The target is the U11/U12 small nuclear ribonucleoprotein 25 kDa protein, a component of the minor spliceosome. Its site comprises a β-sheet face, neighbouring loops and part of a helix.

Target sequence: MVVQDPLLCDLPIQVTLEEVNSQIALEYGQAMTVCVCKMDGEVMPVVVVQNATVLDLKKAIQRYVQLRQEREGGIQHISWSYVWRTYYLTFVGEKLTEDRKKLRDYGIRNRDEVSFIKKLRQK

Starting binder, a nanobody (VHH): QVQLVESGGGSVQAGGSLRLSCAASGVTDDIVSMGWFRQAPGKQREFVAAIMTKYGNTYYADSVKGRFTITRDNAKNTMYLQMDSLKPEDTAVYYCNAKAWATPPELEDYWGQGTQVTVSS

This is the structural model for those sequences.
Amino acid sequence: MVVQDPLLCDLPIQVTLEEVNSQIALEYGQAMTVCVCKMDGEVMPVVVVQNATVLDLKKAIQRYVQLRQEREGGIQHISWSYVWRTYYLTFVGEKLTEDRKKLRDYGIRNRDEVSFIKKLRQK
Amino acid sequence: QVQLVESGGGSVQAGGSLRLSCAASGVTDDIVSMGWFRQAPGKQREFVAAIMTKYGNTYYADSVKGRFTITRDNAKNTMYLQMDSLKPEDTAVYYCNAKAWATPPELEDYWGQGTQVTVSS
């Protein structure tokens, strides 16, 4: 039990194991980190497999936010369907519109930056 | 480890301009983003602006959009905040922030000591 580590002491064991597995996957080159940037200056270092799709990234973002909320003890009800209807993810000006397309096919590599941009309601 | 030193604060009349600087030293290759936060007396520290180091994307709080511009000089590891059309409500201590890799995927925040900005009516 890793009770002595402040980052781990209040987390469920399953959450702690998930974080360890992500670090191992990064060390062995099976995963990469995507820095997802929020409009308030927060940077979320989200871990995905090397051949992840846009959908995989969206799921990883949702999981990352869920884990942060559990650590902080708050309850914020986020409608992820609203989020994904309202925002694109973007990489260097390119919108990530194809959920089944791989991040690497957009040119996204380890430690690259992805941002949110609000969708236009124009026709 | 990253060290941050702010400069450029001072007093100015409403409508005036100031330029803040933040010089980074130490293990600067690990810096992912740099930014500015501010804290007015009796208030919580609030986000002002940020710039990502790899591609230069910028982010601004709504209260400063169109008036403040964040830039970075990669060669000097220095970030700047150009503050135009200053208002009395911009009065605060401004803190430089850097986010840098600790043990990936973990990021660590570093803070400067702050520089006072005072905007008079």

Numbering is sequential along each chain and follows no antibody scheme. All structures and binding effects are computed predictions, and experiments might show otherwise. Each variant is made from the current lead, initially the starting binder, and its mutations are carried forward only where stated.

## Variant 1: Y55N

Binder Y55, in CDR2, lies against target F91, V92, D112 and E113 and hydrogen-bonds to D112. With Y55N, the binder is predicted to bind far worse. No reliable complex emerges; asparagine probably cannot cover the surface that the ring occupies.

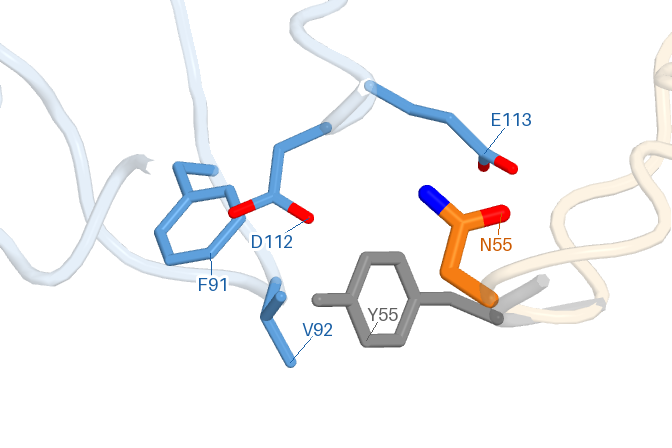
Y55N overlaid on the lead's pose, with the old side chain gray, the new one orange and target F91, V92, D112 and E113 blue. Only one of the repeated predictions is pictured each time, with dashes for its possible hydrogen bonds; the discussion ignores those that don't recur across predictions.

## Variant 2: Y55G

Y55G removes the same side chain from its place beside target F91 and V92. The prediction is that this hurts binding. The pose is uncertain, and lost ring packing is the likely cause, though the contacts do not explain why glycine costs less than asparagine.

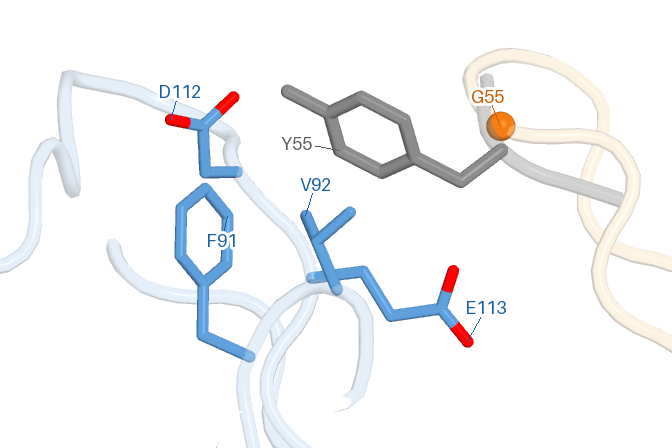
Y55G beside target F91, V92, D112 and E113.

## Variant 3: K54S+Y55T

This pair replaces Y55 and its CDR2 neighbour K54, which forms a salt bridge with target D112 and a backbone hydrogen bond to target E113. Set against the current lead, the variant has far inferior predicted binding. It cannot be placed reliably, perhaps through loss of the charge, the ring or both.

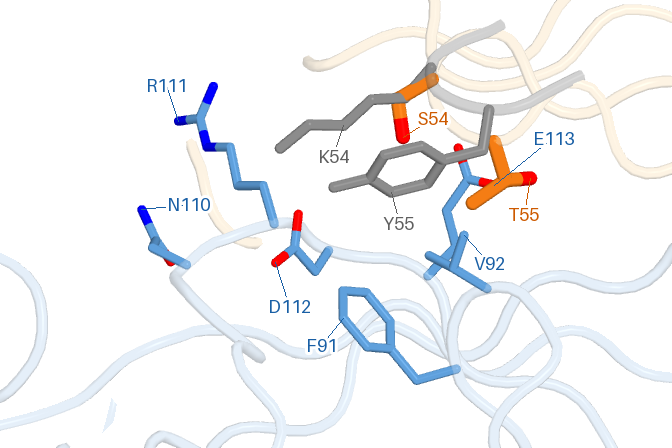
K54S+Y55T overlaid on the lead's pose, near target F91, V92, D112 and E113.

## Variant 4: W101A

Binder W101, in CDR3, rests on target T33, C35, P45 and R111. Relative to the current lead, W101A greatly weakens the modelled association. No clear binding mode remains, presumably because a methyl group cannot replace the broad indole surface.

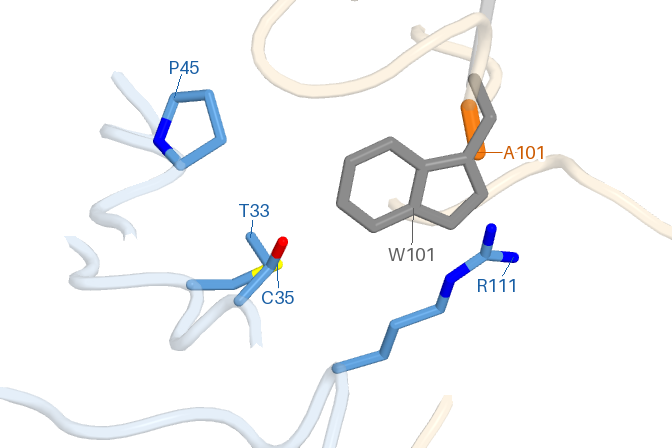
W101A overlaid on the lead's pose, near target T33, C35, P45 and R111.

## Variant 5: K99R

Binder K99, in CDR3, lies against target V43. With K99R, predicted binding ends up much worse. The new contacts are unresolved, but since the charge is preserved, the bulkier guanidinium group may be the difficulty.

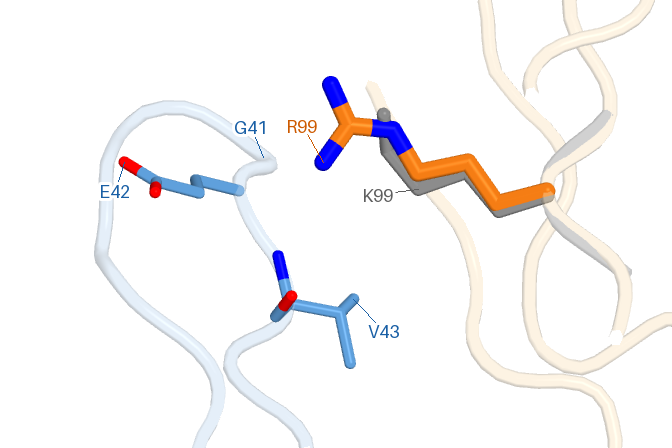
K99R overlaid on the lead's pose, near target G41, E42 and V43.

## Variant 6: K54E+L107Y

K54E reverses the charge facing target D112, while L107Y enlarges a CDR3 residue that contacts target V43 and P45. The pair is predicted to hurt binding severely. No dependable pose results; charge repulsion and crowding are both plausible and cannot be separated.

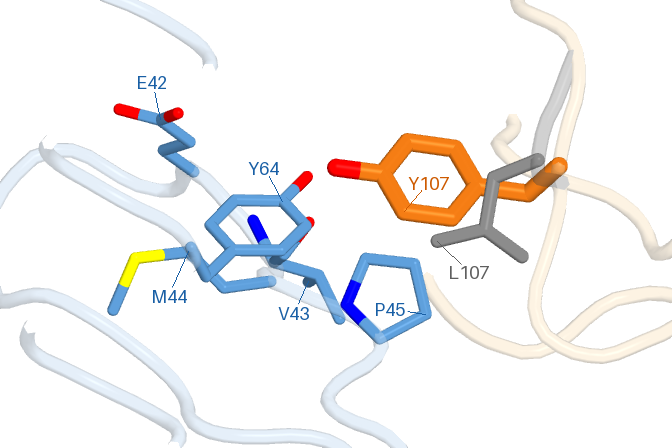
L107Y overlaid on the lead's pose, near target V43, M44, P45 and Y64.

## Variant 7: V32A

Binder V32, in CDR1, only grazes target C35 and V43. Compared with the current lead, V32A is inferior in computed binding. Its placement is uncertain, and such marginal contacts hardly explain the loss; valine may help support the binding loops.

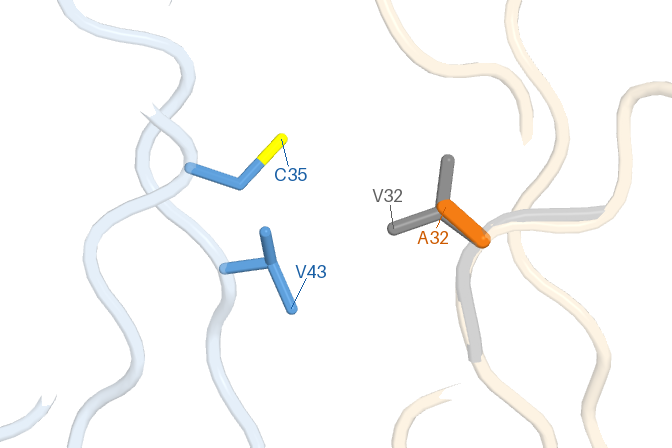
V32A overlaid on the lead's pose, near target C35 and V43.

## Variant 8: Y55E+K99T

Y55E replaces the ring beside target F91 and D112 with an acid, and K99T shortens the residue on target V43. Together they sharply weaken the predicted association. No trustworthy complex is obtained, and either mutation could be responsible.

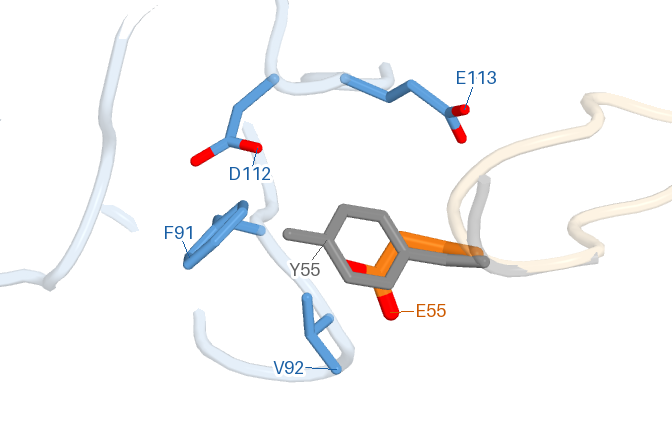
Y55E overlaid on the lead's pose, near target F91, V92, D112 and E113.

## Variant 9: K99P

K99P exchanges the lysine on target V43 for proline. The binder is expected to bind far worse. The geometry is unresolved; proline removes lysine's reach and charge and may also distort the base of CDR3.

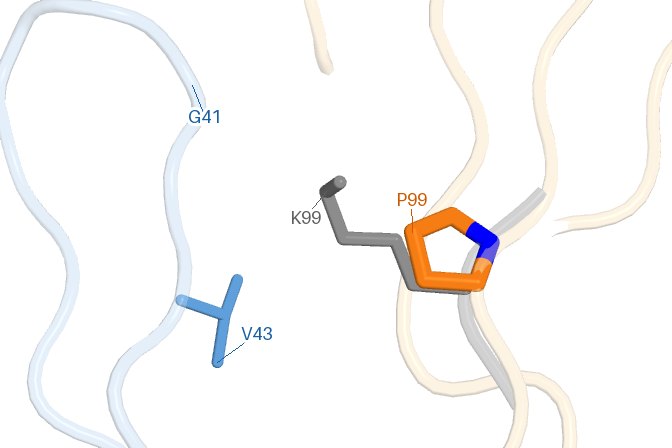
K99P overlaid on the lead's pose, near target G41 and V43.

## Variant 10: Y55E

Y55E alone replaces the tyrosine contacting target F91, V92, D112 and E113. In the model, it seems to hurt binding badly, even without K99T. No convincing pose is found, consistent with lost packing and repulsion from the target's acidic residues.

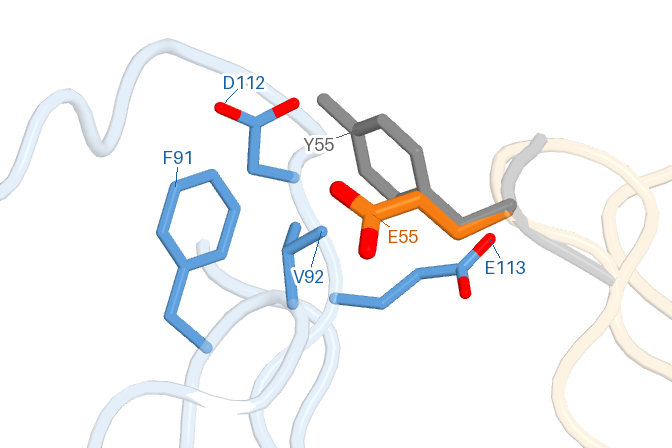
Y55E superposed on the lead's pose, beside target F91, V92, D112 and E113.

## Variant 11: K54R+L107W

K54R keeps the charge paired with target D112, and L107W replaces the leucine on target V43 and P45. Against the current lead, predicted binding is far inferior. The pose is indeterminate. Excess bulk at binder position 107 would also fit variant 6, but both variants alter K54 as well.

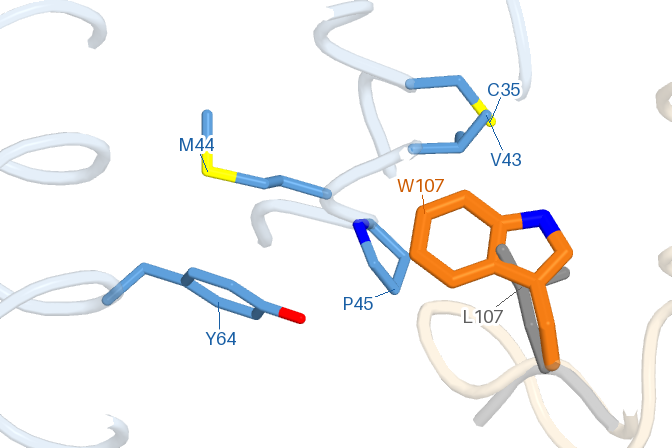
L107W overlaid on the lead's pose, near target C35, V43, P45 and Y64.

## Variant 12: A50G

Binder A50, in CDR2, makes only glancing contact with target G41. Relative to the current lead, A50G strengthens the predicted association and is carried forward. G50 has no persistent target contact, so the contacts do not explain the gain.

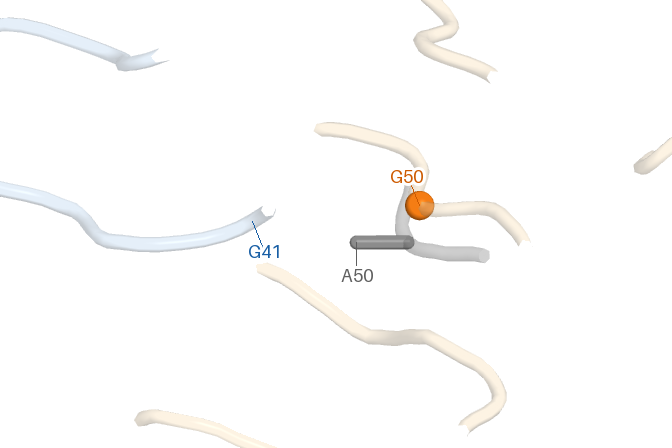
A50G beside target G41.

## Variant 13: P104R

Binder P104, in CDR3, lightly brushes target L26 and R111. With P104R, predicted binding ends up better, and the mutation joins A50G in the lead. R104 lies against target L7 and D10, hydrogen-bonds to the L7 backbone and forms a salt bridge with D10. The long cationic side chain probably gains enough to outweigh a lost contact between binder P105 and target V47.

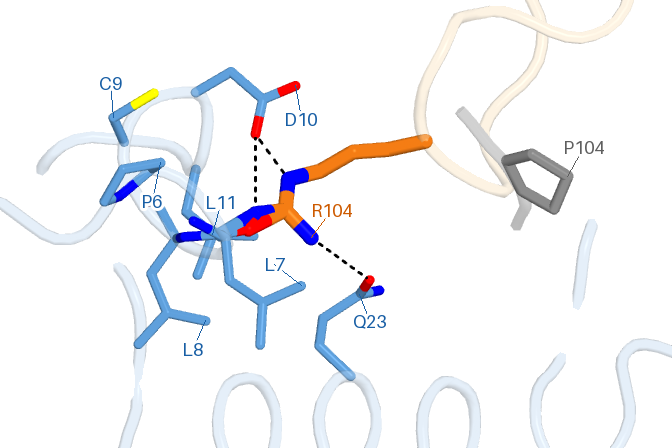
P104R beside target L7, D10 and Q23.

## Variant 14: Y55F

In the current lead, Y55 contacts target F91 and V92 and hydrogen-bonds to target D112. Y55F, which removes the hydroxyl, seems to matter little for predicted binding and is not retained. F55 sits against target F91, V92 and E113 without the hydrogen bond, suggesting that the ring is the important feature.

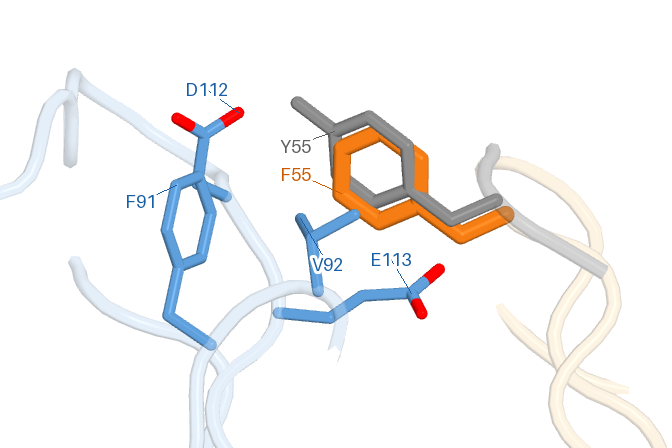
Y55F beside target F91, V92, D112 and E113.

## Variant 15: K99I+P105Y

Binder K99 now forms a salt bridge with target E42 besides touching V43, while P105, in CDR3, rests on target Q23 and L26. Set against the current lead, K99I+P105Y is far inferior in modelled binding. Its contacts cannot be assigned. Losing lysine may suffice, given K99R and K99P, but the tyrosine could contribute.

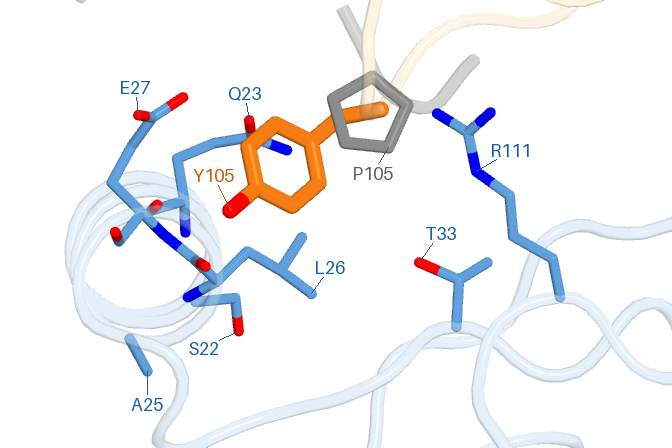
P105Y overlaid on the lead's pose, near target Q23, L26 and E27.

## Variant 16: P105S

P105S puts a small polar residue in place of the proline on target Q23 and L26. It strengthens the computed association and is kept alongside A50G+P104R. S105 hydrogen-bonds to target Q23. Binder R104 gives up target D10 but gains contact with L26 and a backbone hydrogen bond to T33, while binder Y59 loses its packing against target S115. The new hydrogen bonds and a less constrained loop may account for the benefit.

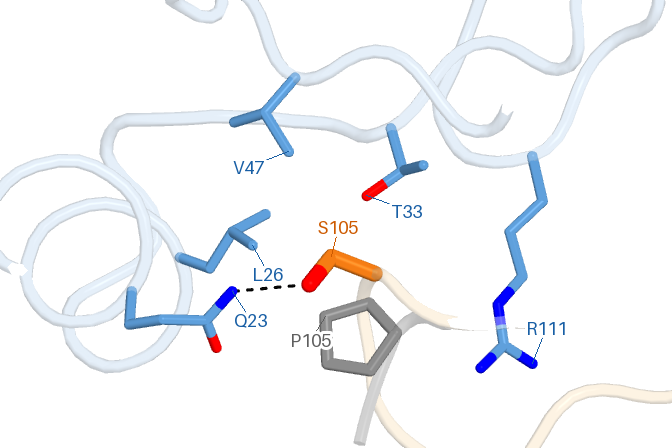
P105S beside target Q23, L26 and T33.

## Variant 17: G50A+L107I

G50A restores alanine where glycine has no lasting target contact, and L107I reshapes the side chain on target V43 and P45. The binder is predicted to bind better, and both mutations are kept. A50 again grazes target G41, I107 retains leucine's partners, and binder Y59 regains target S115. Since A50G was favorable earlier, a better fit of isoleucine is plausible, but no variant isolates it.

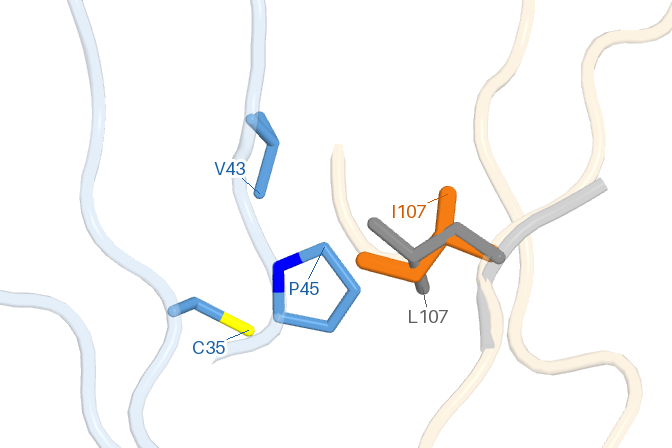
L107I beside target C35, V43 and P45.

## Resulting design and site preferences

The best design is variant 17, which differs from the start by P104R+P105S+L107I. It is predicted to bind far better than the starting binder, with a confidently modelled interface.

Final sequence: QVQLVESGGGSVQAGGSLRLSCAASGVTDDIVSMGWFRQAPGKQREFVAAIMTKYGNTYYADSVKGRFTITRDNAKNTMYLQMDSLKPEDTAVYYCNAKAWATRSEIEDYWGQGTQVTVSS

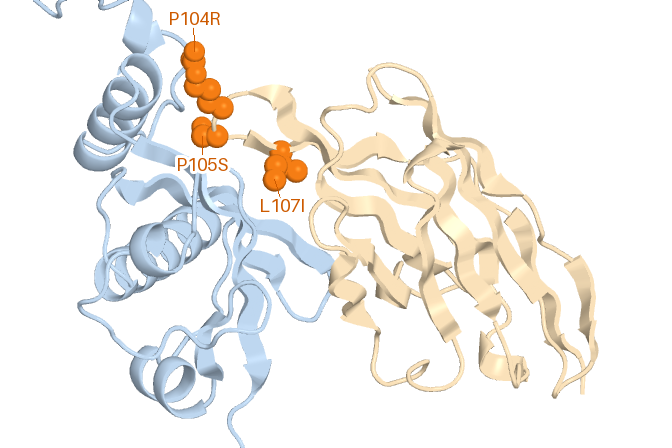
The final complex, with the target pale blue, the binder pale orange and side chains that differ from the start as orange spheres.

The predictions favor aromatic anchors on the binder: tyrosine or phenylalanine at 55 against target F91 and V92, and tryptophan at 101 across target T33, C35, P45 and R111. They also favor lysine at 99 over target V43 and valine at 32. Binder K54, paired with target D112, and an aliphatic residue at 107, on target V43 and P45, appear worth keeping, although neither position is varied alone. Untested binder residues complete the interface: F47 on target D40 and G41, M52 and Y59 around target C37, and N57 hydrogen-bonded to target E113.

The clearest predicted gains come from replacing the CDR3 prolines. Serine at 105 offers a hydrogen bond to target Q23. Arginine at 104 offers reach and charge, though its partners shift between designs, ending with target L26, T33 and a salt bridge to E27. The predictions disfavor small polar, acidic or absent side chains at 55, alanine at 32 or 101, and replacement of K99 even by arginine. Less certainly, they disfavor changing K54 or placing large aromatics at 105 or 107.